# Design review: an antibody Fv against a G2P C-terminal domain protein

This site asks one antibody to cover a largely hydrophobic helix face while accommodating a neighboring patch where opposite charges sit side by side. It belongs to a replication-associated protein G2P C-terminal domain-containing protein from Pseudomonadaceae.

Target sequence, possibly a single domain: MTCRELIETLLSRQIVSSQLSAYSTAIYYQLWREGCVFDSSDRSVQTHRARLRKLGFDIVKPYVAE

Starting Fv: VH: QVQLQQSGPRLVRPSQTLSLTCAISGDSVNNIYSLWSWIRQSPSRGLEWLGRTYFFLGWFNDYAVSVKSRITVNPDTSRNQFTLQLNSVTPEDTALYYCARSLILHLEFDIWGQGTLVTVSS VL: QSALTQPASVSGSPGQSITISCTGTSSNIGGGYDVSWYQQHPDKAPKVLLYEDSKRASGVSSRFSGSKSGNTASLTISGLQAEDQADYHCSSLATGDLYVFGGGTKLTVL

Structure prediction before any mutation:
């Protein structure tokens, strides 16, 4: 899923209500795909994790390319 | 190390346009992790966020409701800077103007320019 | 006038703890939006102390702590020192991708 498709999906499914919120979650998604390891105890990480889990992604687990 | 250097006129007459520039070193104005804001401060109103520009799959702006009809914040990638343009100023726009960076991950303002006191007066 | 309400001034003696309140609405603090706190000494730009309600910025003393409940956020400064005498500003993210500040609080250390 591209970052553009992710942003469009987050907004259209009303997972987020603003462009900036969609953008911030897309940055977490992009970092995750690049191999970033997130601190699962961080509140911001859990916020973006919850949004992305609605799309089938779990950013506190290693990214696996498909 | 990231630094923001402000420039622009310190005296503007009523009804004219206030224009300020913020030059960036140590970061890029089109960095996808950074947002670029103007904030002003006056004794009567305290700190007031005016607006921002940022780049992610294109350029975006957000503006405070109080100034939305008069403000433009523009990036300039070739000079690595961003500008404030505030139209139709009145003496109530007299303030100390700051540019500031916020980071997309947390949105707090972690880097501030030195400040420019702008007086709007006849 | 300010979107967030802070007391105009607070005072304390060295070694004491003080708390500065910051009250907003459901469009900002009360909607669960993140709060930040800034310290500003005379003739200087603000410096971030706390972000995401209670996280300390790099290099900020653990004497500074934050909390949030309902429409109100609080900054607590423990072990008050003379150099803590400054203006303190709260801020909040808000609906519509906006950002708002409080009116500021002048802390006097007596």

All structures and binding effects here are model predictions, not experimental findings. Numbering is sequential along each chain, and binder residues are labeled heavy or light.

Initially, the heavy CDR loops cover target Leu20, Tyr23 and Ile27, while the light chain meets target Asp42, Arg43 and Ser44. Each design is built on and compared with the reference, the best design so far, beginning with the starting Fv.

## Design 1: heavy leucine 57 to arginine, light aspartate 97 to isoleucine

Heavy Leu57 in CDR-H2 rests against target Arg4, while light Asp97 in CDR-L3 hydrogen-bonds to target Ser18 and contacts Leu20. Taken together, the substitutions appear to strongly disfavor predicted binding. No reliable pose emerges, but repulsion between arginines and loss of the serine's partner are plausible causes.

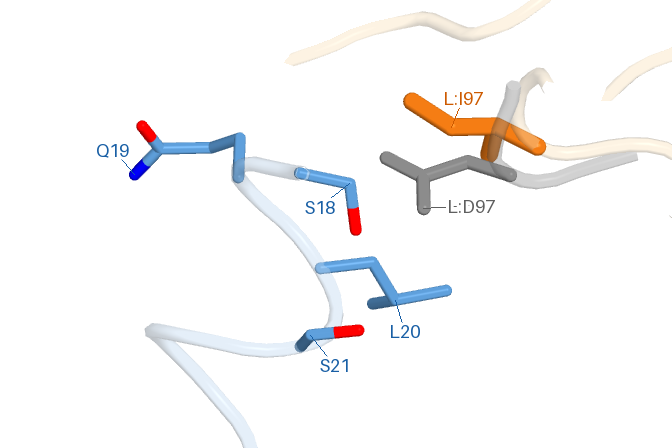
Light aspartate 97 to isoleucine, overlaid on the earlier pose, with the old side chain gray, the new orange, and target Ser18, Gln19, Leu20 and Ser21 blue. Here and below, any dashes link polar atoms that lie close in one sampled model; only those that persist from model to model count as bonds in the text.

## Design 2: heavy isoleucine 32 to proline, heavy tyrosine 33 to glutamate, light glutamate 52 to aspartate

Both CDR-H1 residues contact target Ile27, and heavy Ile32 makes a backbone hydrogen bond with target Tyr23. Light Glu52 in CDR-L2 hydrogen-bonds with target Arg43 and Ser44, near Asp42. Against this target, the trio is predicted to be highly unfavorable. The Fv cannot be placed confidently; proline may distort the loop, and glutamate suits a hydrophobic surface poorly.

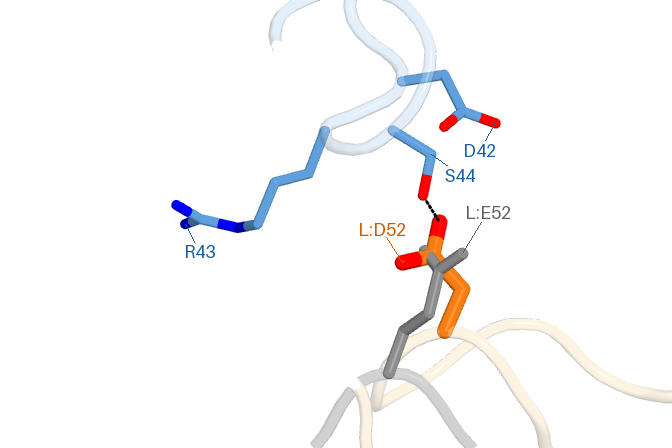
Light glutamate 52 to aspartate beside target Asp42, Arg43 and Ser44.

## Design 3: heavy phenylalanine 56 to tyrosine, light glutamate 52 to aspartate

Heavy Phe56 in CDR-H2 nestles among target Ile7, Tyr23, Ala26 and Ile27, and light Glu52 faces the charged patch. Where both substitutions are made, predicted affinity climbs, and this design becomes the reference.

Heavy Tyr56 keeps the ring contacts and adds a hydrogen bond to target Gln30. The shorter light Asp52 forms a salt bridge with target Arg43 while retaining Ser44. Either could explain the gain.

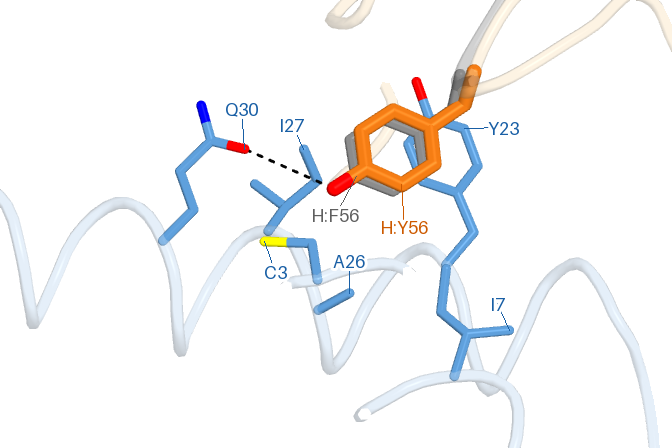
Heavy phenylalanine 56 to tyrosine among target Ile7, Tyr23, Ile27 and Gln30.

## Design 4: heavy asparagine 30 to aspartate, heavy leucine 107 to glycine, light aspartate 52 to glutamate

Heavy Asn30 in CDR-H1 has no lasting target contact, heavy Leu107 in CDR-H3 grazes target Leu20, and light Asp52 pairs with target Arg43. Looking at these substitutions, the computed verdict is strongly unfavorable. The salt bridge disappears, as does the bond from heavy Ile32 to target Tyr23. Glycine makes no steady contact and may loosen CDR-H3.

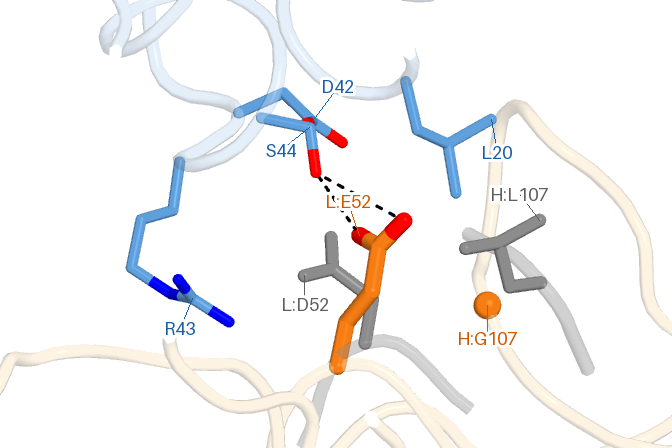
Light aspartate 52 to glutamate and heavy leucine 107 to glycine, with target Leu20 and Arg43.

## Design 5: heavy phenylalanine 60 to serine, light aspartate 52 to glutamate

Heavy Phe60 in CDR-H2 lies against target Gln19, and light Asp52 bridges to target Arg43. Taken as a pair, the substitutions appear to disfavor modelled binding. Serine only brushes target Tyr23, and the same salt bridge and backbone bond vanish again. Lost ring packing and a less suitable carboxylate reach may both contribute.

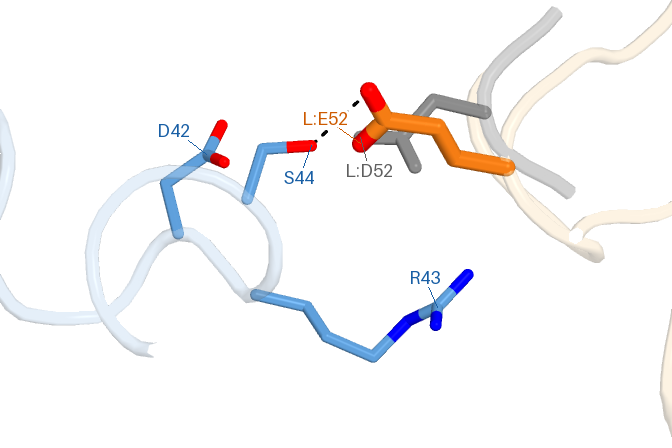
Light aspartate 52 to glutamate near target Asp42, Arg43 and Ser44.

## Design 6: heavy tyrosine 33 to valine, tyrosine 54 to leucine and isoleucine 104 to valine

Heavy Tyr33 covers target Ile27; heavy Tyr54 in CDR-H2 covers target Leu20 and Tyr23; heavy Ile104 in CDR-H3 spans target Tyr23, Ser24 and Ile27. For this target, the prediction is very unfavorable. Heavy Val33 and Leu54 merely skim the helix, and heavy Val104 loses target Tyr23. These smaller side chains probably underfill the interface despite being hydrophobic.

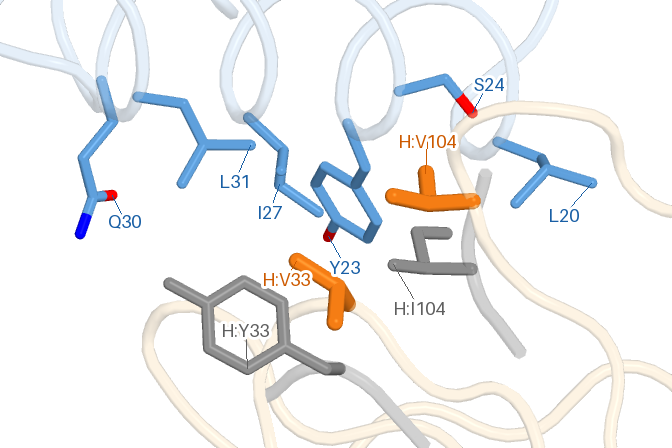
Heavy isoleucine 104 to valine and tyrosine 33 to valine, with target Tyr23, Ser24, Ile27 and Leu31.

## Design 7: heavy asparagine 30 to aspartate and isoleucine 32 to glutamine

Heavy Asn30 has no steady partner, and heavy Ile32 holds target Tyr23 through a backbone hydrogen bond. With these substitutions, expected affinity climbs, and both pass into the reference.

Heavy Gln32 preserves the bond, heavy Asp30 stays unengaged, and heavy Leu57 gains contact with target Cys3. Direct contacts do not explain the improvement; a subtle loop adjustment is possible.

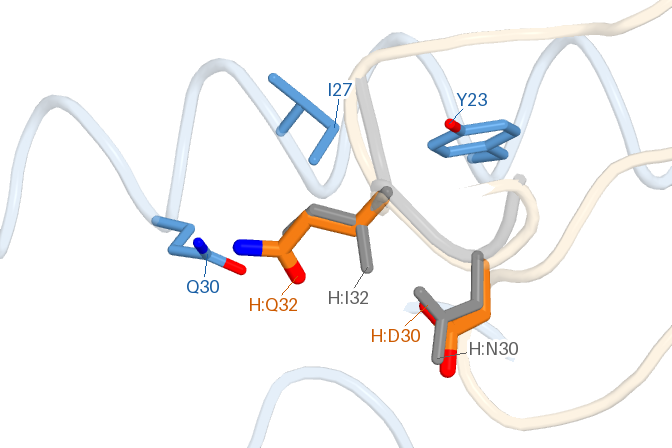
Heavy isoleucine 32 to glutamine and asparagine 30 to aspartate, with target Tyr23, Ile27 and Gln30.

## Design 8: heavy serine 34 to phenylalanine and phenylalanine 60 to glutamate

Heavy Ser34 in CDR-H1 brushes target Tyr23, and heavy Phe60 contacts target Gln19. Looking at this pair, the predicted verdict is strongly unfavorable. Heavy Glu60 hydrogen-bonds to target Tyr23, but heavy Phe34 finds no partner, and CDR-H1 loses hydrogen bonds to target Tyr23 and Gln30. The added bulk may displace that loop.

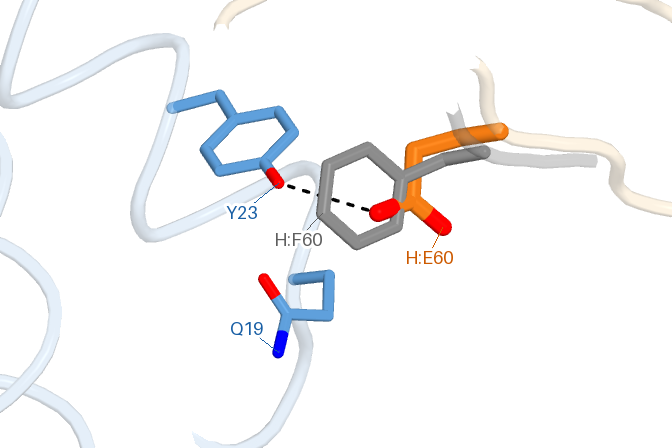
Heavy phenylalanine 60 to glutamate beside target Gln19 and Tyr23.

## Design 9: heavy tyrosine 33 to tryptophan, heavy isoleucine 104 to valine, light aspartate 52 to glutamine

In this reference, heavy Tyr33 covers target Ile27 and Leu31 and hydrogen-bonds to Gln30. Heavy Ile104 lies on the same helix, and light Asp52 pairs with target Arg43. Taken together, the substitutions appear to sharply disfavor computed binding. No dependable pose results, so the cause is uncertain, though a bonding hydroxyl, a methyl group and a charge are all removed.

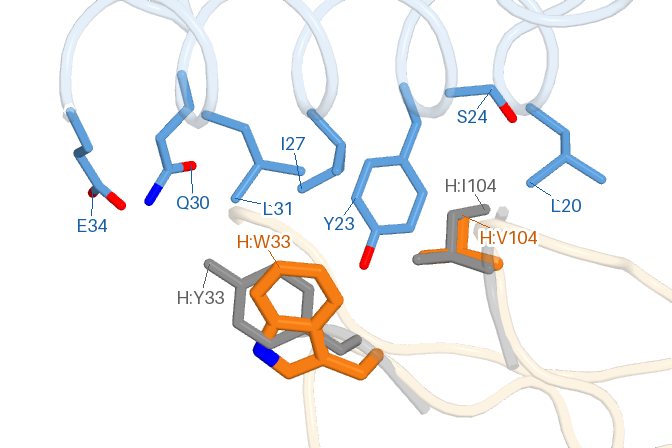
Heavy tyrosine 33 to tryptophan and isoleucine 104 to valine, with target Tyr23, Ile27, Gln30 and Leu31.

## Design 10: heavy aspartate 30 to asparagine and tyrosine 56 to phenylalanine

Heavy Asp30 has no regular contact, whereas heavy Tyr56 hydrogen-bonds to target Gln30. Against the target, this double reversion is modelled as unfavorable. Phenylalanine keeps the ring packing but loses the hydrogen bond. That supports a role for the hydroxyl, although heavy position 30 may also matter.

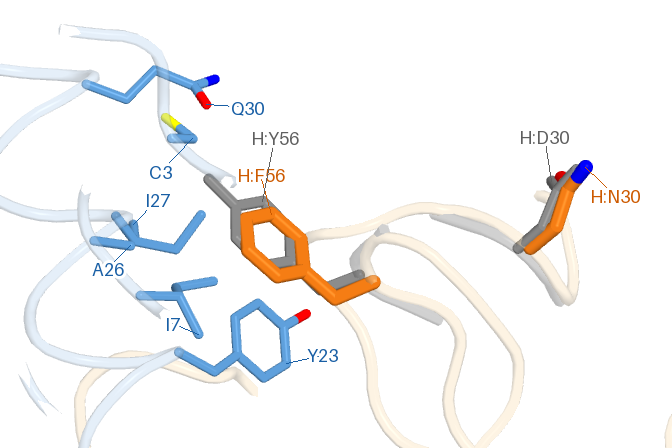
Heavy tyrosine 56 to phenylalanine and aspartate 30 to asparagine, with target Tyr23, Ile27 and Gln30.

## Design 11: heavy arginine 52 to tyrosine and leucine 107 to glycine

Heavy Arg52 in CDR-H2 just reaches target Leu20, against which heavy Leu107 now rests. Where these substitutions are made, predicted affinity drops steeply. Heavy Tyr52 takes up contact with target Leu20 as glycine gives it up, and heavy Tyr56 and Ile104 lose target Ala26 and Ile27, respectively. The packing disturbance seems to spread.

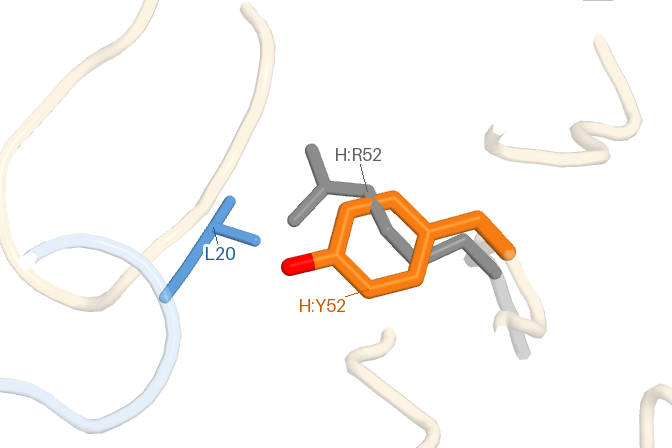
Heavy arginine 52 to tyrosine beside target Leu20.

## Design 12: heavy arginine 52 to histidine and leucine 107 to valine

The same two residues flank target Leu20, with heavy Leu107 making the firmer contact. Looking at these replacements, the modelled verdict is unfavorable. Histidine contacts target Leu20, but valine falls short. New packing from heavy position 52 apparently fails to make up for losing the leucine, the arginine or both.

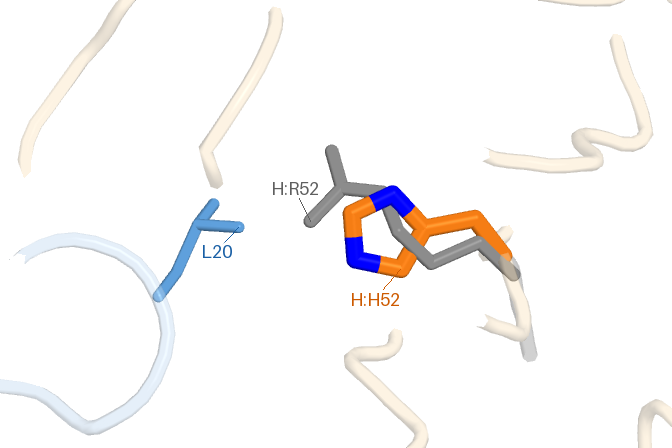
Heavy arginine 52 to histidine beside target Leu20.

## Design 13: heavy leucine 35 to isoleucine and tyrosine 54 to threonine

Heavy Leu35 in CDR-H1 grazes target Leu20 and Tyr23, while heavy Tyr54 sits against both. Taken jointly, the substitutions appear to heavily disfavor predicted binding. Isoleucine only skims target Leu20, and threonine makes no steady contact. Heavy Arg52 and Phe60 gain contact with target Leu20 but probably cannot replace the missing ring.

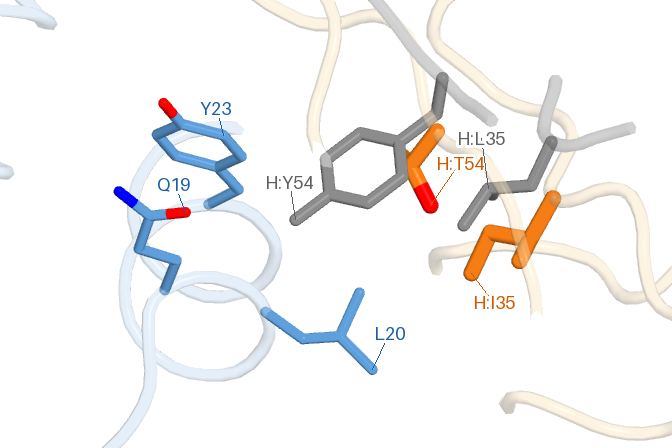
Heavy tyrosine 54 to threonine and leucine 35 to isoleucine, with target Gln19, Leu20 and Tyr23.

## Design 14: heavy glutamine 32 to lysine and tyrosine 56 to valine

Heavy Gln32 has its backbone bond with target Tyr23, and heavy Tyr56 reaches target Ile7, Tyr23, Ala26, Ile27 and Gln30. For this target, the pair is computed to be very unfavorable. Valine retains only target Tyr23, and lysine loses the backbone bond. Valine is probably too small to span the ring's site.

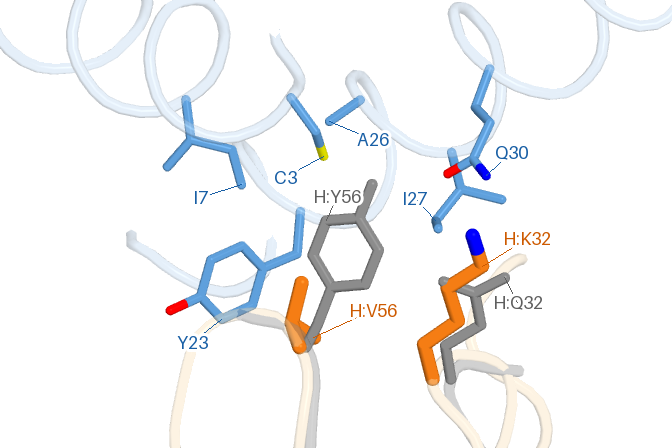
Heavy tyrosine 56 to valine and glutamine 32 to lysine, with target Ile7, Tyr23 and Gln30.

## Design 15: heavy glutamine 32 to isoleucine, light aspartate 52 to glutamate

Heavy Gln32 bonds with target Tyr23, and light Asp52 with target Arg43. Where both revert, modelled affinity slips. Isoleucine keeps the backbone bond, but heavy Tyr33 loses its bond to target Gln30. Glutamate trades the salt bridge for a hydrogen bond to target Ser44, plausibly a poor exchange.

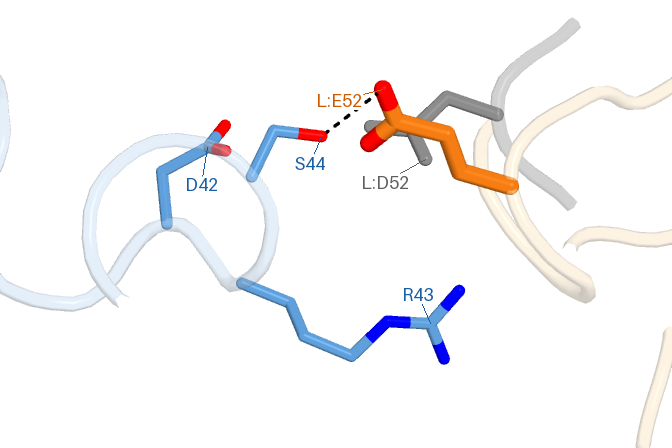
Light aspartate 52 to glutamate facing target Asp42, Arg43 and Ser44.

## Design 16: heavy phenylalanine 109 to leucine, light glycine 32 to aspartate, light leucine 98 to alanine

Light Gly32 in CDR-L1 scarcely reaches target Arg43; heavy Phe109 in CDR-H3 and light Leu98 in CDR-L3 have no persistent target contacts. Looking at the three substitutions, the predicted verdict is favorable, and they enter the reference.

Light Asp32 engages target Arg43 through a salt bridge, packing and a backbone hydrogen bond. Heavy Leu105 gains a backbone hydrogen bond with target Tyr28 and contact with Leu31. The carboxylate is the most direct explanation, but the other substitutions, still out of contact, could help by reshaping their loops.

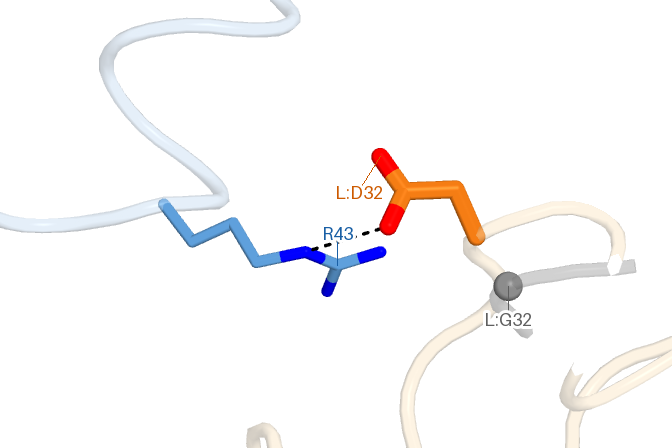
Light glycine 32 to aspartate beside target Arg43.

## Design 17: heavy tyrosine 33 to arginine and tyrosine 56 to arginine

Both tyrosines lie against target Ile27 and hydrogen-bond to target Gln30. Taken together, the substitutions appear to strongly disfavor predicted binding. The complex has no trustworthy pose. Two flexible cations are probably poor replacements for rings on this hydrophobic face.

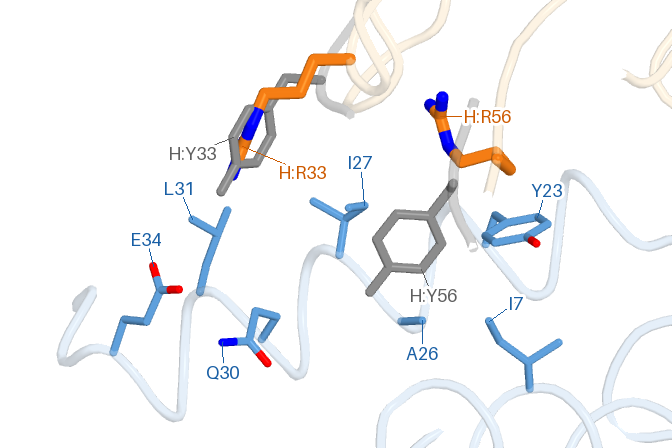
Heavy tyrosine 56 to arginine and tyrosine 33 to arginine, with target Tyr23, Ile27, Gln30 and Glu34.

## What this target wants

Design 16 is the best overall, with predicted binding far better than the starting Fv's and a confidently modelled interface. It carries heavy Asp30, Gln32, Tyr56 and Leu109, and light Asp32, Asp52 and Ala98.

Final Fv: VH: QVQLQQSGPRLVRPSQTLSLTCAISGDSVDNQYSLWSWIRQSPSRGLEWLGRTYFYLGWFNDYAVSVKSRITVNPDTSRNQFTLQLNSVTPEDTALYYCARSLILHLELDIWGQGTLVTVSS VL: QSALTQPASVSGSPGQSITISCTGTSSNIGGDYDVSWYQQHPDKAPKVLLYDDSKRASGVSSRFSGSKSGNTASLTISGLQAEDQADYHCSSLATGDAYVFGGGTKLTVL

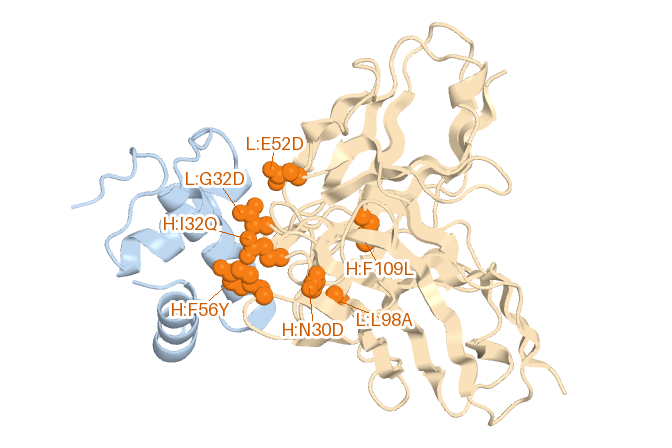
The final complex, with the target pale blue, the binder pale orange, and side chains that differ from the start as orange spheres.

No substitution is tested alone, so individual preferences remain inferences. On the hydrophobic face, the predictions favor tyrosines at heavy 33, 54 and 56, which cover target Leu20, Tyr23 and Ile27, with two also bonding to Gln30. They favor keeping heavy Leu57, Phe60, Ile104, Leu105 and Leu107 as surrounding packing, along with the backbone bond at heavy 32.

At the charged patch, they favor aspartates around target Arg43. Light Asp32, Asp34 and Asp53 form the salt bridges, while light Lys55 pairs with target Asp42. Aspartate also seems preferable to glutamate at light 52, although in the final model it bonds to target Ser44 without its earlier salt bridge. Elsewhere, light Asp97 supplies a partner for target Ser18.

The predictions argue against shrinking the aromatic residues or replacing them with charges, shortening the CDR-H3 residues that meet the helix, and putting proline or extra bulk into CDR-H1. They favor adding polar contacts while the core hydrophobic packing stays in place.